The target is a DUF6879 domain-containing protein.

Target sequence: MRDILESHSGERLTLEAYLADFNEHFWAIREHDFWKLERRQTFQEPGDESWEAFSAGDSRKALQLLEDRRGDLQDYYHRITGAGFRTWRVRVIEEPITPYLRWELHLLRLRHAYGGSVRVIGPGVVQEMESGNQLPELVTLGATVMYEVLYDEHGIITGGVRYADHGLITKCREIIRELYAAGEDLEDFFVRNHADLDLSND

Starting minibinder sequence: MSEVIKRLIILAARLVAREATDEEVEEARELHEEMLGYLPEGTREQIARSVNFDLRQLFDDASGPYGVSVK

Predicted starting complex, target first:
């Protein structure tokens, strides 16, 4: 995947420009849906009250804050369906499951329940593709645009690289779809790993 | 365009803290509509919740989960 990206020119966007461009193209999806590959095992989530509660050791409060989002998440996915597309995510999960992922998987479970479909793959599935270069944080928005999401040395988002070449977008989307097809349903993964993911006894 | 999102982040923080003026509430509604193509309706609390939620979803879908926090 990295070698395919290296053969194409991308446009580097600042964080604000990236978010604005992303938002416009996300709501303009008319074909091929949204496909996202999430590879990193840890991110930084400054300003998320649930993540901040979890990071402070208050897992009960963190879970309650996620539960408070249910109605809004349901409305959000109804709006996406009404716009005529769906979202598909592949989450790469290494063992042992990181503290960030223990928290994030509860949020992804809610999204999954309301139509934000998520599947999990292990690092063995992607190992051959990686050959010493970790897969990018990558998202395709229909047929028109794709982004590599960029992070600083601390794991804080700094922007994205926009690609508009339709051939490249098609190739990358098909790779993400193949990884998704090989993935385990998020609910099944969650049930199988319940002991590690149960935050009620933290 | 990027200034719209930057301004919305600032306004969301003020809305959550209940420090926004009536003019700032209306500005947030207008910028939110410009960003998402719809106008949130309801009380000041409903507007604050909608703006904060939609910014969080934008950040989450574009990168990873984010929220606007003011305390």
């Amino acid at each position: 995947m990295r070698d395919i990206l290296e053969s194409h020119s991308g446009e580097r966007l600042t964080l604000e420009a990236y978010l604005a461009d992303f938002n416009e193209h996300f709501w303009a999806i008319r074909e091929h849906d949204f496909w996202k590959l999430e590879r990193r095992q840890t991110f930084q989530e400054p300003g998320d009250e649930s993540w901040e509660a979890f990071s402070a050791g208050d897992s009960r409060k963190a879970l309650q804050l996620l539960e408070d989002r249910r109605g809004d998440l349901q409305d959000y996915y109804h709006r996406i369906t009404g716009a005529g597309f769906r979202t598909w995510r592949v989450r790469v999960i290494e063992e042992p499951i990181t503290p960030y992922l223990r928290w994030e998987l509860h949020l992804l479970r809610l999204r999954h329940a309301y139509g934000g479909s998520v599947r999990v793959i292990g690092p063995g599935v992607v190992q051959e593709m990686e050959s010493g270069n970790q897969l990018p944080e990558l998202v395709t928005l229909g047929a028109t645009v794709m982004y590599e999401v960029l992070y600083d040395e601390h794991g804080i988002i700094t922007g994205g690289v926009r690609y508009a070449d339709h051939g490249l977008i098609t190739k990358c989307r098909e790779i993400i779809r193949e990884l998704y097809a090989a993935g385990e349903d998020l609910e099944d993964f969650f049930v199988r790993n319940h002991a590690d993911l149960d935050l009620s006894n933290d | 365009m990027s200034e719209v999102i930057k301004r919305l982040i600032i306004l969301a923080a003020r809305l959550v803290a209940r420090e926004a003026t009536d003019e700032e509430v209306e500005e947030a509604r207008e910028l939110h509509e410009e960003m998402l193509g719809y106008l949130p309706e309801g009380t000041r609390e409903q507007i604050a919740r909608s703006v904060n939620f939609d910014l969080r979803q934008l950040f989450d879908d574009a990168s990873g989960p984010y929220g606007v926090s003011v305390k």

All structures and outcomes here are computed predictions, with no laboratory measurement behind them.

The first variant, S2→V/G64→I/P65→V, is predicted to be strongly destabilizing for binding. In the starting design, which serves as the baseline, S2 in the binder's first helix rests against target E16. In the loop after its third helix, G64 grazes target K36 and E45, and P65 lies against E45. The variant has no reliable placement on the target. Glycine and proline have unusual backbone preferences, so two β-branched replacements may distort this loop.

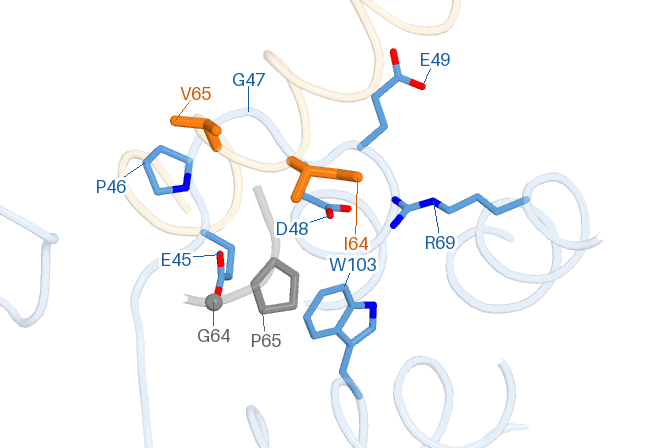
P65→V and G64→I overlaid on the baseline pose near target E45, P46 and G47, with old side chains gray, new ones orange and target residues blue. Each close-up shows one of several predicted models, with close polar atoms joined by dashes; the text goes by what most predictions agree on, which may be fewer bonds.

On this prediction, I10→E/S63→F would make binding much weaker. Binder I10, in the first helix, has no lasting target contact, whereas S63, at the end of the third, hydrogen-bonds through its backbone to target K36 and touches I157. No dependable pose remains. A phenyl ring may be too large for the serine's site, although the new charge at position 10 could also contribute.

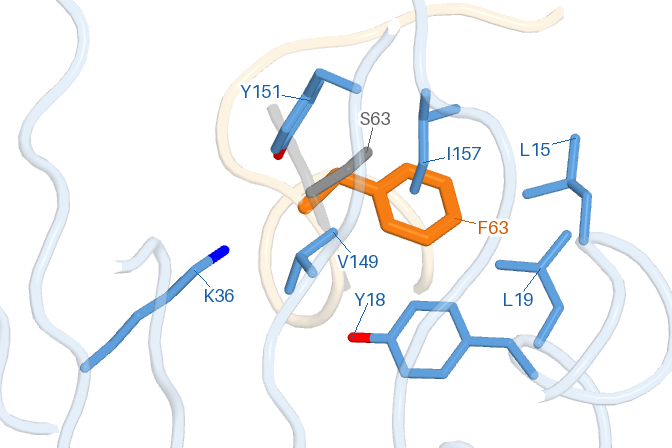
S63→F among target Y18, K36, V149, Y151 and I157.

With R56→K/Y66→H, predicted binding falls steeply. Binder R56, in the third helix, lies against target R69 despite their like charges, and loop residue Y66 covers target P46 and I157. Lysine keeps the positive charge, while histidine offers less nonpolar surface than tyrosine. The loss of that surface could matter, but the variant's placement is too uncertain to tell.

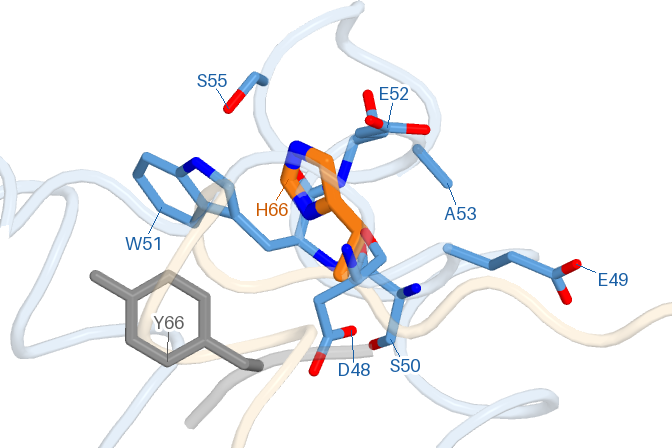
Y66→H overlaid on the baseline pose near target D48, E49, S50 and W51.

For D54→E/R56→M/F59→D, the computed call is highly unfavorable. All three sit in the binder's third helix, where D54 forms a salt bridge with target R79 and F59 leans on target L19. Methionine removes the like charge beside target R69, yet no credible complex emerges. Putting a carboxylate against a leucine is a plausible cost, since the charge would lose water without gaining a partner.

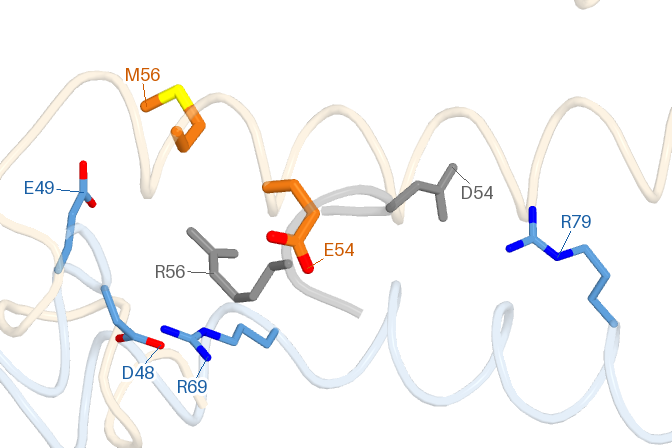
R56→M and D54→E overlaid on the baseline pose near target D48, E49, R69 and R79.

Under A13→R/M35→F/D61→N, the modelled affinity moves sharply upward. Binder position 13 makes no steady target contact before or after. In the second helix, F35 keeps the methionine's backbone hydrogen bond to target N23 and adds packing against A20 and N23. In the third, D61 had formed salt bridges with target R89 and R111 while lying against F22 and F34. N61 gives up the salt bridges but hydrogen-bonds to R89, retains the bonds to Y76 and K36, and extends its aromatic contacts to F26.

A neutral amide may suit this partly aromatic site because it costs less to bury than a carboxylate, though no replacement is tested alone. Elsewhere, binder S63 trades target I157 for V149, binder L36 leaves target W27, and the salt bridge from binder D54 to target R79 disappears. This variant becomes the baseline.

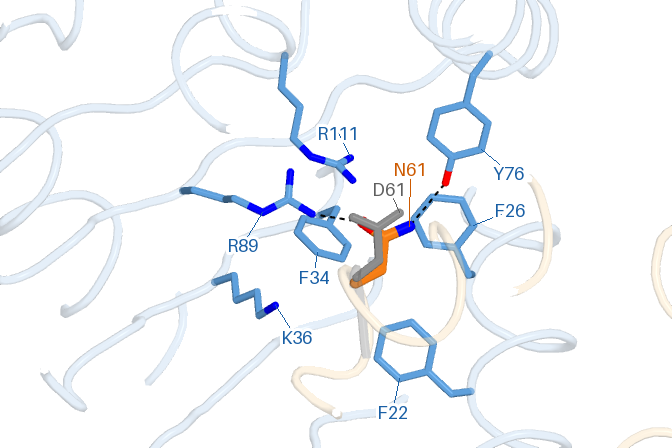
D61→N surrounded by target F22, F26, F34, K36, Y76, R89 and R111.

With R49→W/L58→K, the modelled binder appears to hold the target far less tightly. In its third helix, R49 forms a salt bridge with target D72 and a hydrogen bond to the backbone of D68, while L58 nestles against target L19 and N23. The variant finds no convincing pose. Both replacements reverse the local chemistry, removing a paired charge and putting a new one on a largely nonpolar patch.

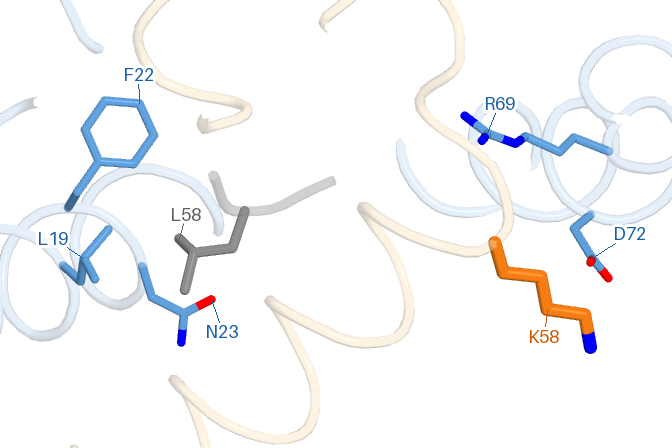
L58→K overlaid on the baseline pose near target L19, F22 and N23.

The variant L36→E/S63→D is predicted to destabilize binding severely. Binder E36, in the second helix, makes a salt bridge with target R79, where leucine offered a backbone hydrogen bond. Binder D63 gains a hydrogen bond to target Y151 but loses the serine's bond to K36, and binder F35 slips off target A20. The new polar contacts may not repay the cost of confining a charge beside target V149.

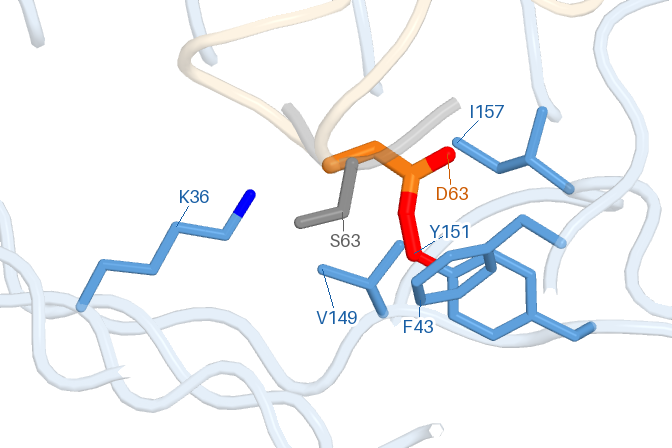
S63→D beside target K36, F43, V149, Y151 and I157.

By prediction, L58→I/D60→S/A62→L would leave binding much weaker. Binder D60 forms a salt bridge with target R111 and a backbone hydrogen bond to K36. Binder A62 fits against target Y18 and F22, with its backbone bonded to Y18. Serine cannot supply the charge, leucine may crowd the rings, and isoleucine reshapes the side chain facing target L19. Without a trustworthy pose, these effects cannot be separated.

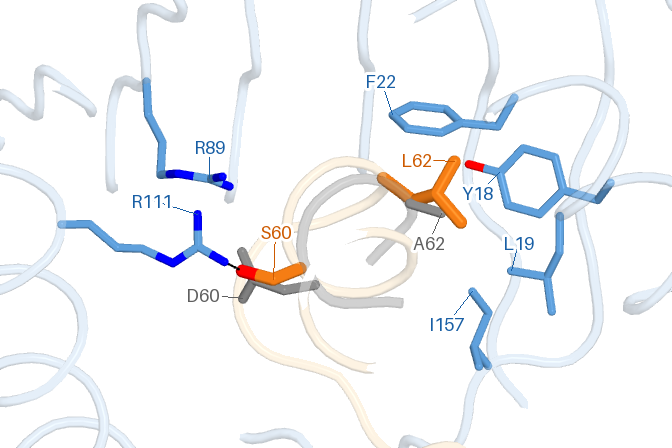
A62→L and D60→S near target Y18, L19, F22, R89 and R111.

Computed binding drops heavily with I5→N/Q57→N/A62→V. In the baseline, I5 of the first helix touches target E16, and Q57 of the third lies along target Y76 while hydrogen-bonding to R111. The variant cannot be placed with confidence. Asparagine may be too short to take over from Q57, and valine again adds bulk where A62 meets the aromatic rings.

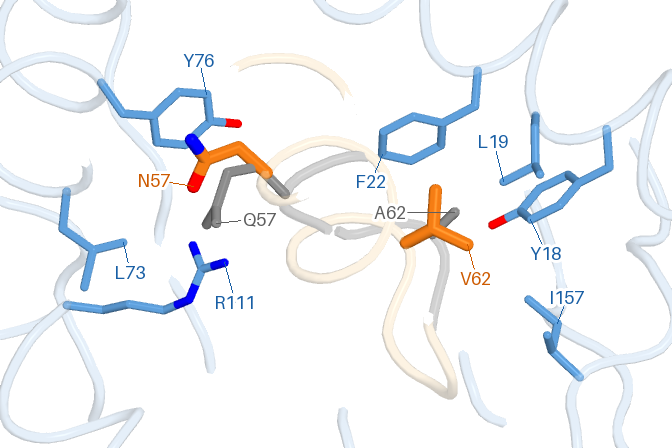
A62→V and Q57→N near target Y18, F22, Y76 and R111.

For R18→G/S63→A, the predicted effect on binding is favorable. Binder position 18, in a loop, has no steady target contact as either residue. A63 gives up the serine's contacts with target K36, V149 and Y151 and settles against I157. Nearby, binder P65 moves from target Q44 and I157 to F43, while binder K6 gains contact with target E16. A small, helix-favoring methyl group may fit position 63 better than a hydroxyl, though the glycine could share the credit. Both replacements join the baseline.

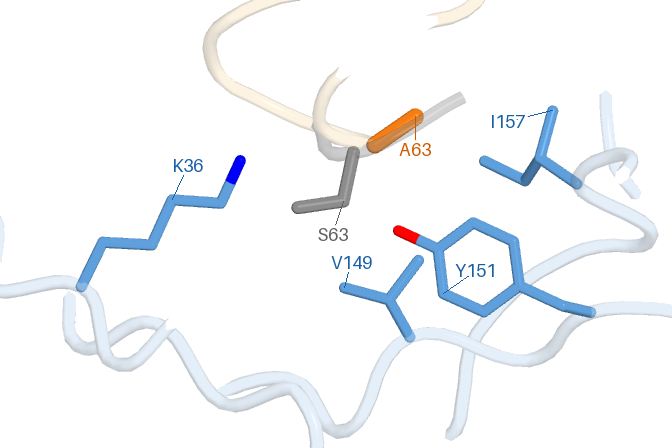
S63→A beside target K36, V149, Y151 and I157.

Under R49→N/A62→W, the expected affinity moves far downward. Binder R49 only brushes target D72 in this baseline, so its replacement has little direct contact to remove. Binder A62 still sits against target Y18 and F22, and an indole there seems the likelier reason that no reliable pose is found.

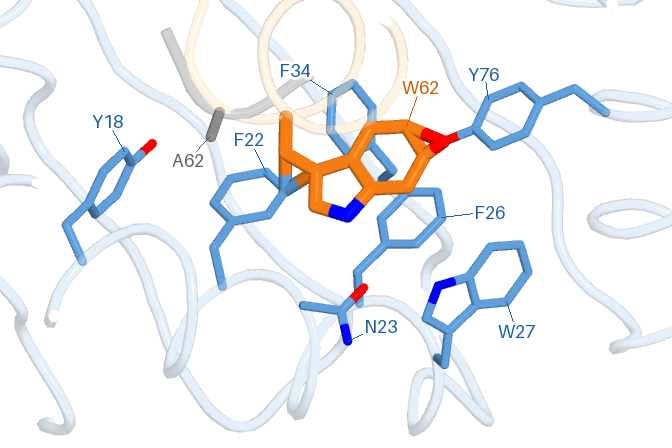
A62→W near target Y18, F22, F26 and F34.

With A62→G/A63→H, the binder appears in the prediction to bind much less tightly. The pose shifts, and binder H63 reaches hydrogen-bonding partners in target E38, E45, Y100 and E104. However, G62 loses its hold on target Y18 and F22, and binder N61 withdraws from target F26 and F34. The new polar bonds seem a poor exchange for that aromatic seat. Position 62 may need a methyl group, with little room for more.

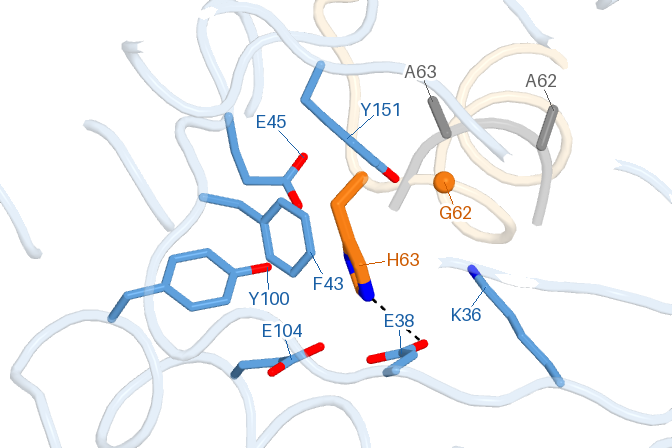
A63→H and A62→G near target E38, E45, Y100 and E104, with the baseline binder overlaid on the new pose.

The computed verdict on F35→W/G64→M is strongly destabilizing for binding. Binder F35 lies against target A20 and N23, and G64 passes close to target K36 and Y151. Both replacements add bulk, and the variant has no well-defined placement. As with the earlier isoleucine, a side chain at position 64 may obstruct the turn out of the helix.

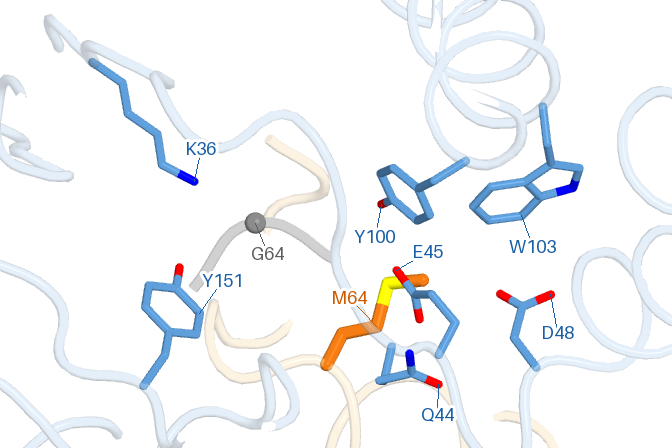
G64→M overlaid on the baseline pose near target K36, E45, Y100 and Y151.

On this prediction, R56→Q/A63→I would weaken binding greatly. Binder R56 now forms a salt bridge with target D48, whereas Q56 loses it and only skims R69. Binder I63 adds contacts with target L19 and Y151 to the one with I157, but binder N61 loses target F26. The larger side chain may gain its own packing at a neighbor's expense, with the lost salt bridge a further possible cost.

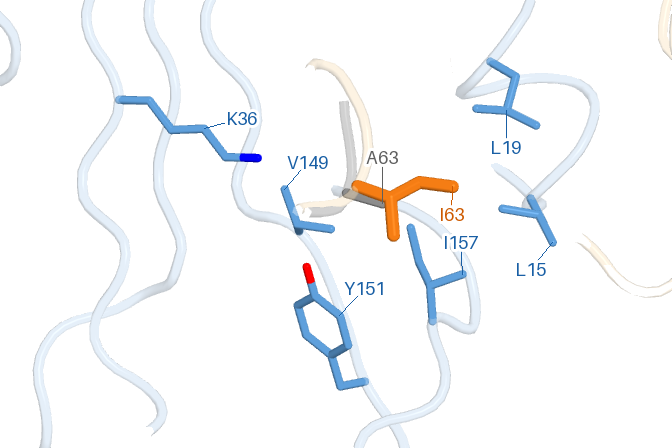
A63→I among target L19, K36, V149, Y151 and I157.

With L36→Y/Y38→Q, modelled binding goes down markedly. Binder L36 lightly touches target N23 and R79, and Y38, in the following loop, rests on R79. Neither new residue keeps a steady target contact. An aromatic face suits an arginine's flat guanidinium group, so removing the ring at position 38 may release this edge of the interface.

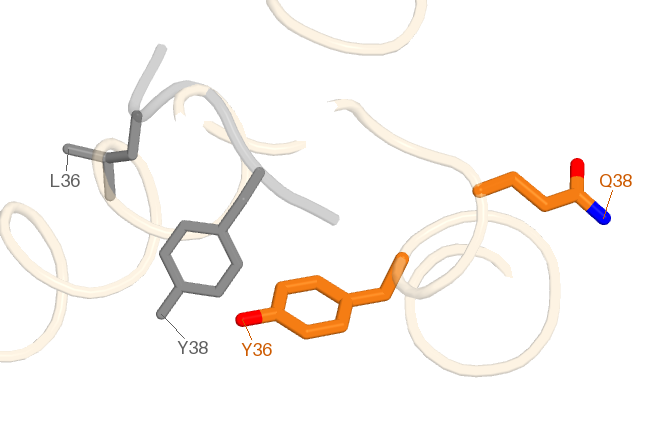
L36→Y and Y38→Q, with the baseline binder overlaid on the new pose and no target residue close enough to draw.

For M1→Y/F59→I, the predicted call is decidedly unfavorable. Binder position 1 grazes target A20 as either residue, and I59 touches target L19 as phenylalanine did. Binder V68 gains contact with target L15, while binder P65 loses target E45. These modest changes do not explain so large a decline.

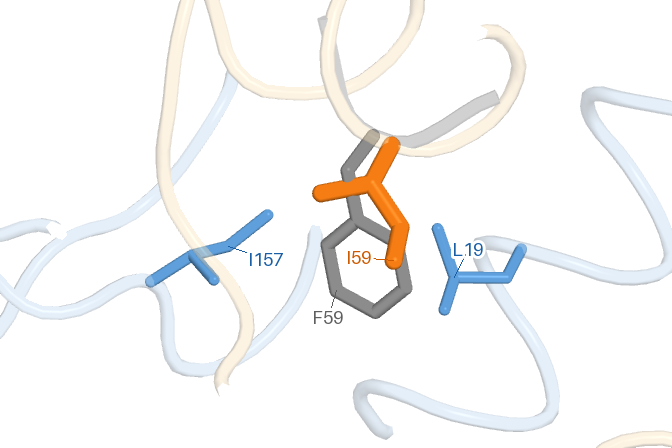
F59→I beside target L19 and I157.

The best design carries A13→R/R18→G/M35→F/D61→N/S63→A. It has a confidently modelled interface and is predicted to bind far better than the starting design.

Final sequence: MSEVIKRLIILARRLVAGEATDEEVEEARELHEEFLGYLPEGTREQIARSVNFDLRQLFDNAAGPYGVSVK

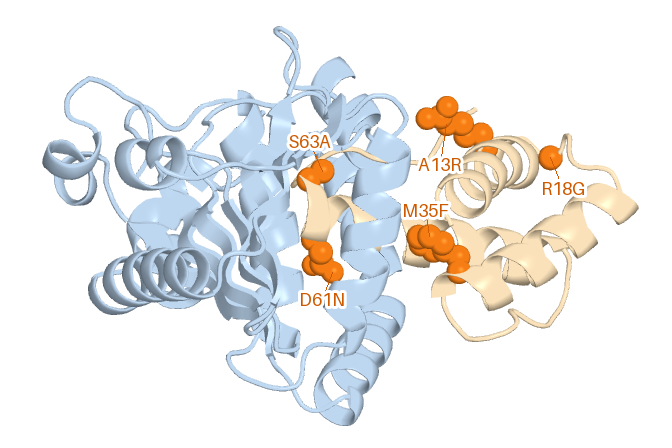
The whole final complex, with the target pale blue, the binder pale orange and side chains that differ from the start as orange spheres.

The predictions favor a binder whose third helix and following loop carry most of the interface. Since replacements always come in groups, the preference at any one position is an inference. At the center, the favored arrangement is a neutral amide at binder position 61, lying against target F22, F26 and F34 and hydrogen-bonding to Y76, R89 and R111. Beside it, alanine at 62 fits target Y18 and F22, alanine at 63 meets I157, and glycine at 64 leads into the loop, where binder P65 and Y66 cover target F43, E45 and P46.

Around this center, the predictions favor nonpolar binder residues L58 and F59 against target L19, and aromatic F35, Y38 and F53 against target N23, R79 and Y76, respectively. Polar support comes from binder Q57 and D60 at target R111, and from binder R56 at target D48. They disfavor bulk at binder positions 62 to 64, glycine at 62, charge at 58, 59 or 63, and new contacts gained while position 61 loses its aromatic neighbors.